The binder covers a patch of the target where two neighbouring arginines lie beside a hydrophobic surface, formed by a short stretch of helix and the phenylalanine in the loop that follows it. The target is a LysR family substrate-binding domain-containing protein from Streptomyces, and the binder is a nanobody. All structures and binding outcomes here are computed, and none has been tested by experiment.

Target sequence: MERARFADEPWVGLSRDASPDCHDQLTATCRRARFTPGVRRLANSIMTQLAMVDCGFGVALVPEVTVRSAGPSTVSRPFTDHADIVELSLVCRSGAQEPLVEEFLRTASE

Starting nanobody: QVQLVESGGGLVQAGGSLRLSCAASGSISSDDIMGWYRQAPGKQRELVAAIKSGHNALYADSVKGRFTLSRDNAKNTVYLQMNSLKPEDTAVYYCNVDTGRQYWGQGTQVTVSS

In silico complex, binder last:
Amino acid sequence: MERARFADEPWVGLSRDASPDCHDQLTATCRRARFTPGVRRLANSIMTQLAMVDCGFGVALVPEVTVRSAGPSTVSRPFTDHADIVELSLVCRSGAQEPLVEEFLRTASE
Amino acid sequence: QVQLVESGGGLVQAGGSLRLSCAASGSISSDDIMGWYRQAPGKQRELVAAIKSGHNALYADSVKGRFTLSRDNAKNTVYLQMNSLKPEDTAVYYCNVDTGRQYWGQGTQVTVSS
């Protein structure tokens, strides 16, 4: 089941209380891409979200401008959605998750 | 399934130390995440520290440098060493294990008096 494998990874979400606008935009982007992340952990900031990814706790969707603050084991891939005014990126730990991100992006652009 | 037995809470003066432990029953794989959350009255439950085997532990900014999480895989047990405790660390501390499903302990009260 190749199209759903990255979506089935554990996801680190952003608490709505921490950033309502960012949380709502990320949620809307996932709905437009027709997937629902299995959020296993909530972070109270984007910096914590990135730290959780670097510590191997899961994958995340974050604003692209924040990726420069990601830890050394994190890789990112742009996630383009023409309806968004803020550019987003998928982040995962380098290694086994990278091919899943690439395949997810390939199928999501179709 | 996973059952959690927490211990080590209590009352301590500011500047003091406590060590929490949480023993998990059942098989804990290297992909499982173990750690601690806390909840103070009137606040949301927040992550304190968590670790996945083979990775660095993650700490909340408010406890970094004061708290140390360690994991004994042979005993399926995680320890939280809490040093330099402050009154704002007062909360119920919950052990958490994530195996793909979330498991929570009953909670242990930590009270730090000034």
């Amino acid at each position: 089941m190749e199209r759903a494998r990255f979506a089935d990874e554990p996801w680190v979400g952003l608490s709505r209380d921490a950033s309502p606008d960012c949380h709502d935009q990320l949620t809307a982007t996932c709905r437009r891409a027709r997937f629902t992340p299995g959020v296993r952990r909530l972070a109270n900031s984007i910096m914590t979200q990135l730290a959780m990814v670097d510590c191997g706790f899961g994958v995340a969707l974050v604003p692209e401008v924040t990726v420069r603050s990601a830890g050394p084991s994190t890789v990112s891939r742009p996630f383009t959605d023409h309806a968004d005014i803020v550019e987003l990126s998928l982040v995962c730990r380098s290694g086994a998750q990278e091919p899943l991100v690439e395949e997810f992006l390939r199928t999501a652009s179709e | 399934q996973v059952q959690l037995v927490e211990s080590g809470g209590g009352l301590v003066q500011a500047g003091g130390s406590l060590r929490l432990s949480c023993a998990a029953s059942g098989s804990i794989s290297s992909d499982d995440i173990m750690g601690w959350y806390r909840q103070a009255p009137g606040k949301q439950r927040e992550l304190v520290a968590a670790i996945k085997s083979g990775h660095n532990a993650l700490y909340a900014d408010s406890v970094k440098g004061r708290f140390t999480l360690s994991r004994d895989n042979a005993k399926n047990t995680v320890y939280l060493q809490m040093n330099s405790l402050k009154p704002e660390d007062t909360a119920v501390y919950y052990c958490n294990v994530d195996t793909g499903r979330q498991y929570w302990g009953q909670g242990t009260q930590v009270t730090v008096s000034s």

Residues are numbered sequentially along each chain, without an antibody numbering scheme. Each step mutates the parent sequence, meaning the best design so far, and is compared with it.

## Step 1: His55Ile

The binder's His55, in CDR2, rests against the target's Cys55 and Arg93 and hydrogen bonds to that arginine. The His55Ile variant is predicted to perform worse than the parent sequence. It cannot be placed reliably on the target, so its contacts are unknown. A branched aliphatic side chain may be a poor substitute for a flat ring here.

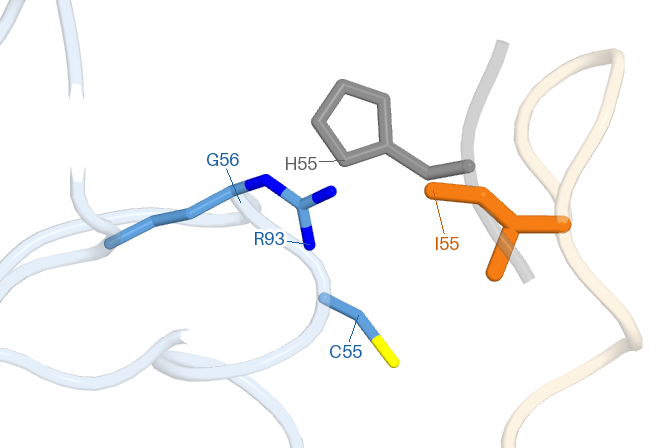
His55Ile beside the target's Cys55, Gly56 and Arg93, with the old side chain in gray, the new one in orange and target residues in blue. The close-ups each come from a single predicted structure, whose polar contacts are dashed; the discussion ignores those that don't recur across predictions.

## Step 2: Asn96Glu

The binder's Asn96, at the base of CDR3, only grazes the target's Arg41. In the computational screen, Asn96Glu is predicted to strengthen binding. Glu96 forms a salt bridge with Arg41, probably because it adds both reach and negative charge. This appears to outweigh the loss of a hydrogen bond from the binder's Gln102 to the backbone of the target's Arg40. The mutation is carried forward.

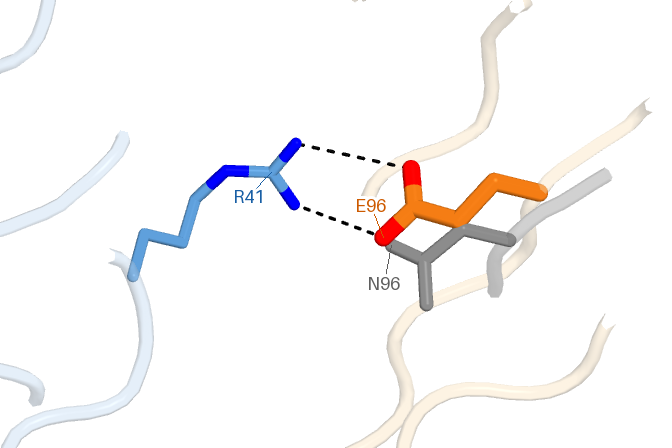
Asn96Glu with the target's Arg41.

## Step 3: His55Phe

In the current parent, the binder's His55 touches the target's Cys55, Gly56 and Arg93, still hydrogen bonding to the last. Scoring His55Phe suggests better binding. Phenylalanine keeps the same neighbours without the hydrogen bond, and the binder's Asp98 gains a backbone hydrogen bond to the target's Arg40. Ring shape therefore seems to matter more than polarity, as an aromatic face can lie well against arginine. Phe55 joins the parent sequence.

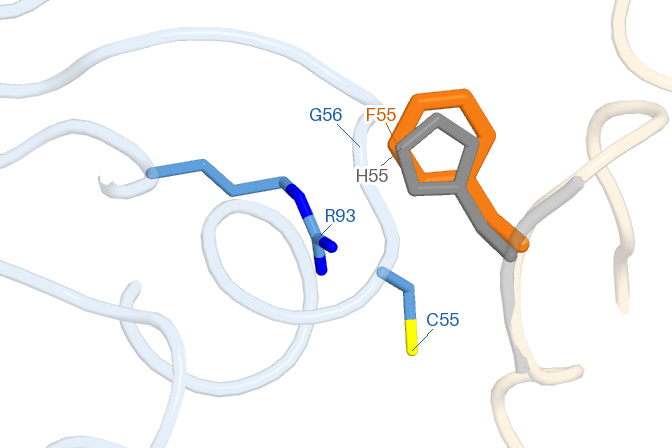
His55Phe among the target's Cys55, Gly56 and Arg93.

## Step 4: Ile33Arg

The binder's Ile33, in CDR1, lies against the target's Arg41 and Phe57. The Ile33Arg change seems to hurt predicted binding badly. No trustworthy complex emerges. A long, positively charged side chain probably fits this space poorly and is repelled by the target's arginines.

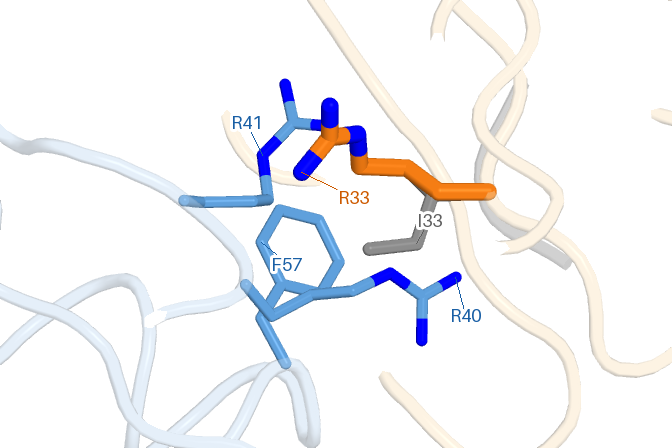
Ile33Arg, laid onto the parent's pose, near the target's Arg40, Arg41 and Phe57.

## Step 5: Asn56Met+Thr99Tyr

Both binder residues are peripheral: Asn56 in CDR2 brushes the target's Cys55, and Thr99 in CDR3 brushes its Arg40. Scored against the parent sequence, the double variant is judged far worse in predicted binding. Its position on the target is uncertain. Such slight original contacts do not explain the loss, and neither mutation can be singled out.

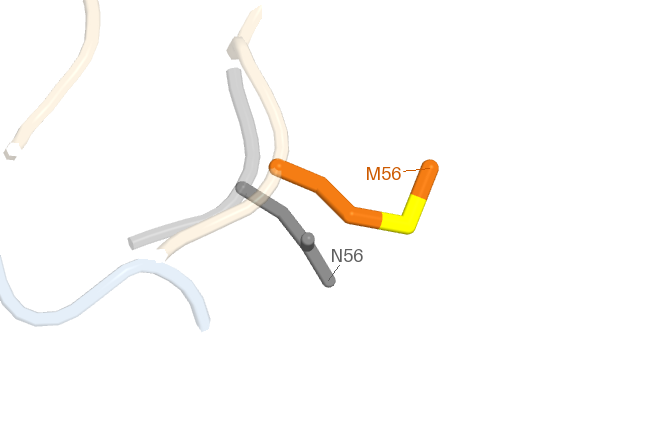
Close-up of the binder's Asn56Met mutation.

## Step 6: Phe55Leu

The ring of the binder's Phe55 covers the target's Cys55, Gly56 and Arg93. With Phe55Leu, interaction with the target is expected to be disfavoured. Leucine retains contact with Arg93 alone. Together with the isoleucine result, this suggests that hydrophobicity is insufficient and that a flat ring is needed to span the site.

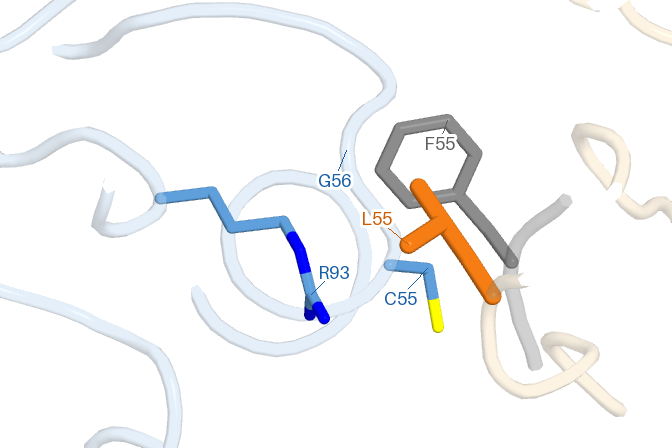
Phe55Leu with the target's Cys55, Gly56 and Arg93.

## Step 7: Ile33Pro

The binder's Ile33 still bridges the target's Arg41 and Phe57. The Ile33Pro variant is predicted to perform far worse than the parent sequence, and the model finds no dependable way to dock it. Proline has less reach and removes a backbone NH, so it may both weaken the packing and distort the end of CDR1.

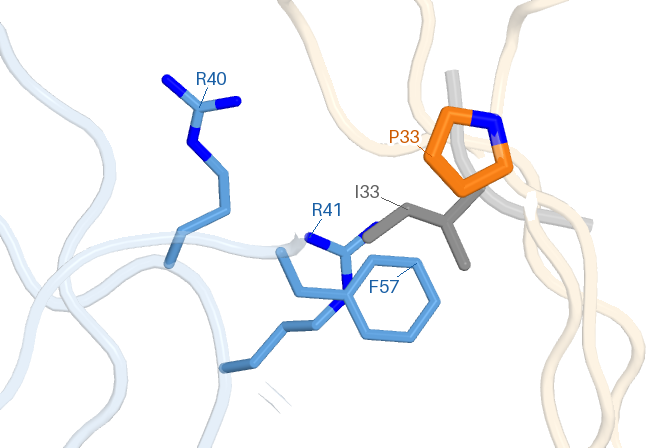
Ile33Pro near the target's Arg40, Arg41 and Phe57.

## Step 8: Asp98Lys

The binder's Asp98, in CDR3, forms salt bridges with the target's Arg40 and Arg41. It also presses against Arg40 and makes a backbone hydrogen bond with it. In the screen, Asp98Lys is predicted to weaken binding sharply. No reliable binding mode remains, most likely because reversing the charge turns attraction to the arginines into repulsion.

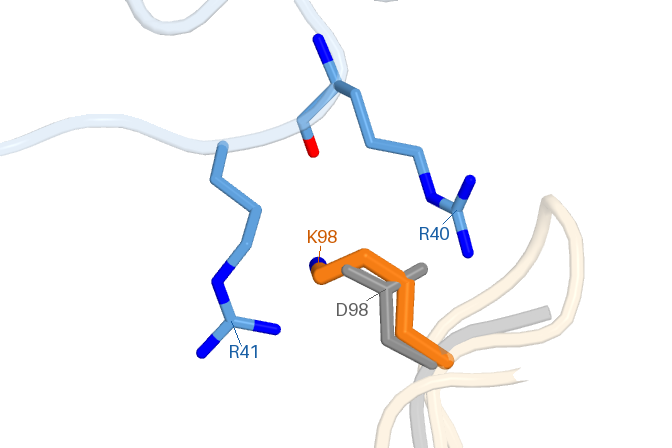
Asp98Lys, laid onto the parent's pose, beside the target's Arg40 and Arg41.

## Step 9: Leu58Asn

The binder's Leu58, in CDR2, nestles among the target's Ala51, Met52, Cys55 and Phe57. Scoring Leu58Asn suggests much poorer binding, and the variant has no well-defined placement. Asparagine branches like leucine, but its polar amide would give up water for a largely nonpolar surface, which is a plausible cause.

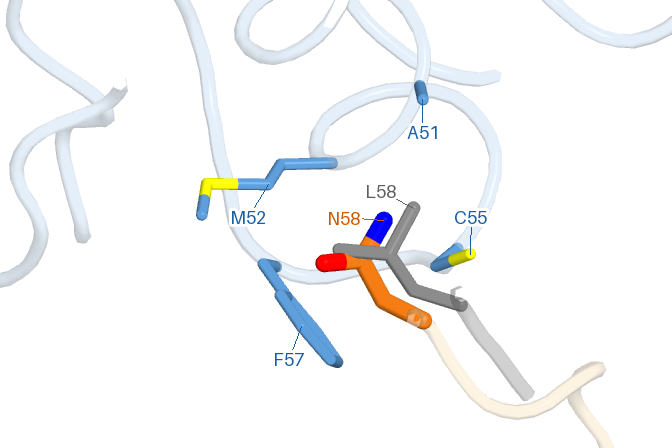
Leu58Asn with the target's Ala51, Met52, Cys55 and Phe57.

## Step 10: Asp98Ala

This mutation removes the binder carboxylate that pairs with the target's Arg40 and Arg41. The Asp98Ala change seems to hurt predicted binding. Ala98 makes only a glancing contact with Arg41, and the salt bridges are gone. The penalty is smaller than with lysine, consistent with losing an attraction without adding a repulsion.

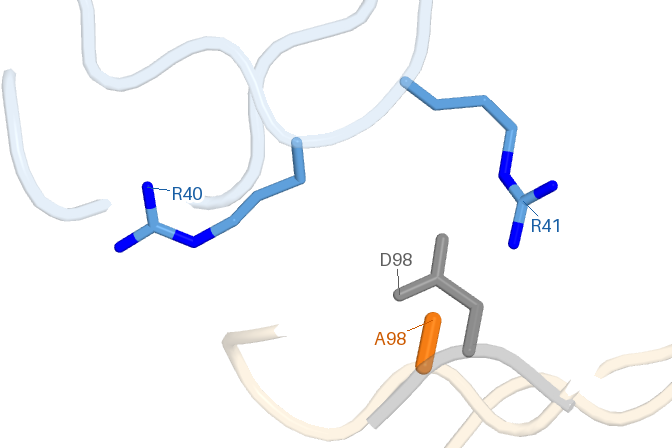
Asp98Ala beside the target's Arg40 and Arg41.

## Step 11: Lys52Gly

The binder's Lys52, in CDR2, lies along the target's Phe57 and hydrogen bonds to the backbone of its Gly56. Compared with the parent sequence, Lys52Gly is judged far worse in modelled binding. Gly52 makes no consistent contact, and the nanobody adopts a different pose. Lysine probably helps fix the orientation, with its hydrocarbon stem on the ring and its amino group at the backbone. Glycine may also loosen the loop.

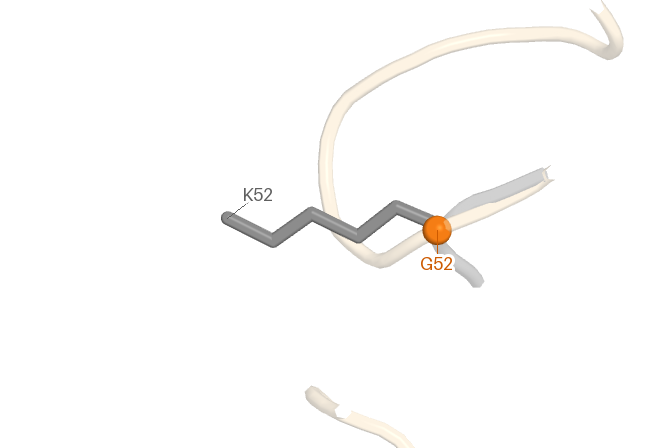
Lys52Gly, with the parent binder laid onto the variant's pose.

## Step 12: Ala50Leu+Gly100Tyr

The binder's Ala50, in CDR2, touches the target's Phe57, while Gly100, in CDR3, just reaches the target's Arg40. With both mutations, interaction with the target is expected to be favoured.

Leu50 keeps the Phe57 contact with a larger nonpolar side chain. Tyr100 lies against the target's Pro10 and Arg40 and hydrogen bonds to the arginine, and the binder's Asp31 gains a salt bridge to Arg40 as well. Fuller packing at Phe57, closer engagement of Arg40, or both could account for the gain. The two mutations are carried forward together.

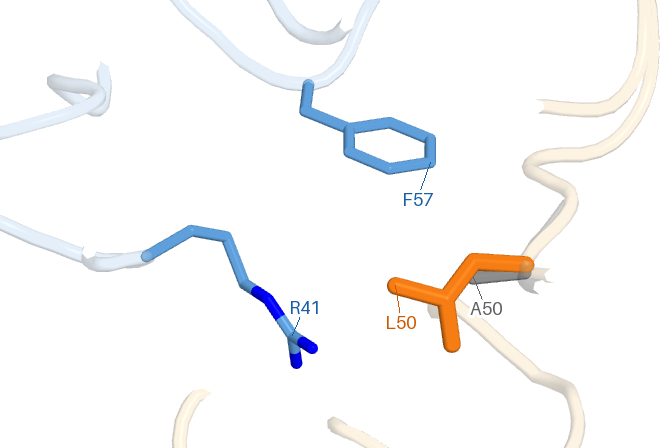
Ala50Leu near the target's Arg41 and Phe57.

## Step 13: Ile33Thr

In this parent, the binder's Ile33 contacts the target's Arg40 as well as Arg41 and Phe57. The Ile33Thr variant is predicted to perform far worse. Threonine still meets Arg41 and Phe57 but no longer reaches Arg40, and the binder's Asp31 loses its salt bridge and backbone hydrogen bond to that residue. An unfavourable approach between the binder's Lys52 and Arg40 also disappears, apparently without compensating. Isoleucine's nonpolar bulk may help hold Arg40 where Asp31 can engage it.

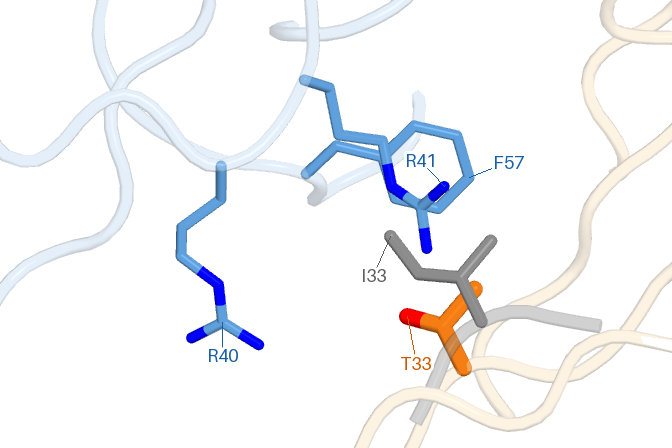
Ile33Thr with the target's Arg40, Arg41 and Phe57.

## Step 14: Leu50Phe+Tyr100Glu

The binder's Leu50 sits against the target's Phe57, and its Tyr100 covers the target's Pro10 and Arg40, hydrogen bonding to the latter. In the screen, this pair is predicted to weaken binding greatly. The complex cannot be modelled with confidence. Phenylalanine may crowd Phe57, or glutamate may fail to replace the tyrosine ring despite a charge that suits arginine. The step cannot separate these possibilities.

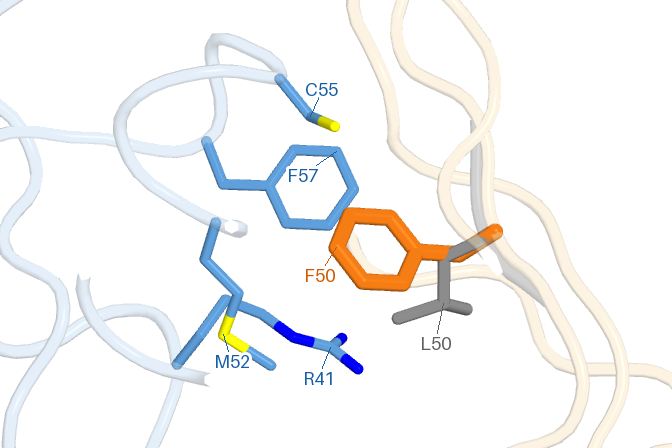
Leu50Phe, laid onto the parent's pose, near the target's Arg41, Met52, Cys55 and Phe57.

## Step 15: Ile33Val+Glu96Tyr

The binder's Ile33 touches the target's Arg40, Arg41 and Phe57, and its Glu96 pairs with Arg41. Scoring Ile33Val+Glu96Tyr suggests much poorer binding. Val33 keeps Arg41 and Phe57 but loses Arg40, and Tyr96 finds no stable partner. The binder's Asp31 lets go of Arg40, and its framework Tyr37 loses a hydrogen bond to Arg41. The changes around Arg40 echo those with threonine, hinting that length matters at position 33, but the lost Glu96 salt bridge could contribute just as much.

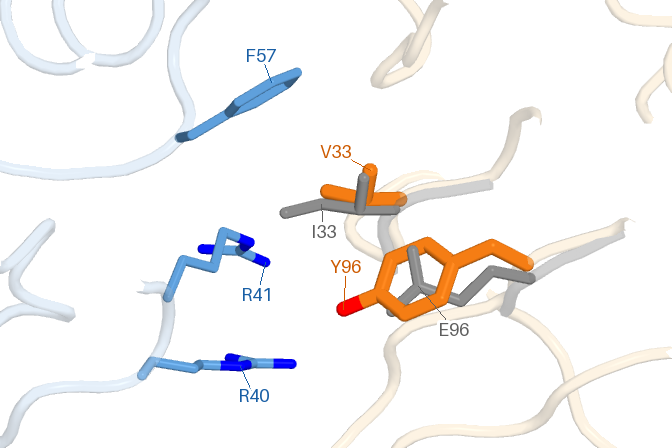
Ile33Val+Glu96Tyr with the target's Arg40, Arg41 and Phe57.

## Step 16: Leu58Phe

The binder's Leu58 occupies the surface formed by the target's Ala51, Met52, Cys55 and Phe57. The Leu58Phe change seems to hurt predicted binding severely, leaving no credible docked arrangement. Since both polar asparagine and bulkier phenylalanine fare poorly, this site probably selects for size and shape as well as hydrophobicity.

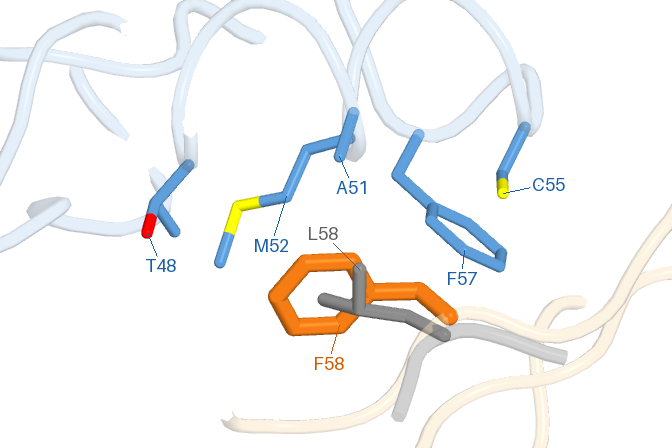
Leu58Phe near the target's Thr48, Ala51, Met52, Cys55 and Phe57.

## What the predictions favour

The best design comes from step 12 and carries Ala50Leu+His55Phe+Asn96Glu+Gly100Tyr. Its interface is modelled with confidence, and its predicted binding is far better than that of the starting nanobody.

Final sequence: QVQLVESGGGLVQAGGSLRLSCAASGSISSDDIMGWYRQAPGKQRELVALIKSGFNALYADSVKGRFTLSRDNAKNTVYLQMNSLKPEDTAVYYCEVDTYRQYWGQGTQVTVSS

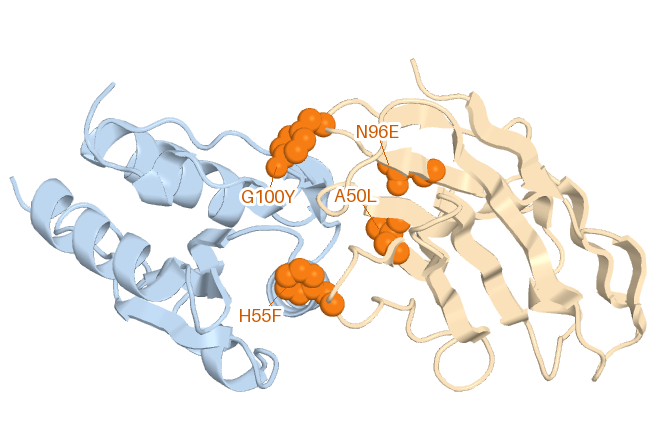
The final complex, with the target in pale blue, the binder in pale orange and the side chains that differ from the start as orange spheres.

Around the target's Arg40 and Arg41, the predictions favour acidic binder residues. Asp98 engages both arginines, Glu96 pairs with Arg41 and Asp31 with Arg40. The binder's Tyr37 and Tyr100 add hydrogen bonds, and Tyr100 extends the interface to the target's Pro10.

On the hydrophobic side, they favour closely fitting binder side chains: isoleucine at 33 between the arginines and the target's Phe57, leucine at 58 against the helix, and an aromatic ring at 55 across the target's Cys55, Gly56 and Arg93. The binder's Lys52 is worth keeping for its contacts with Gly56 and Phe57, despite its nearness to Arg40. Leu50 also lies against Phe57, although it and Tyr100 are supported only as a pair.

The predictions argue against positive charge at binder positions 33 and 98, loss of the Asp98 carboxylate or the Lys52 side chain, threonine or proline at 33, aliphatic residues at 55, and a polar or bulkier replacement for Leu58.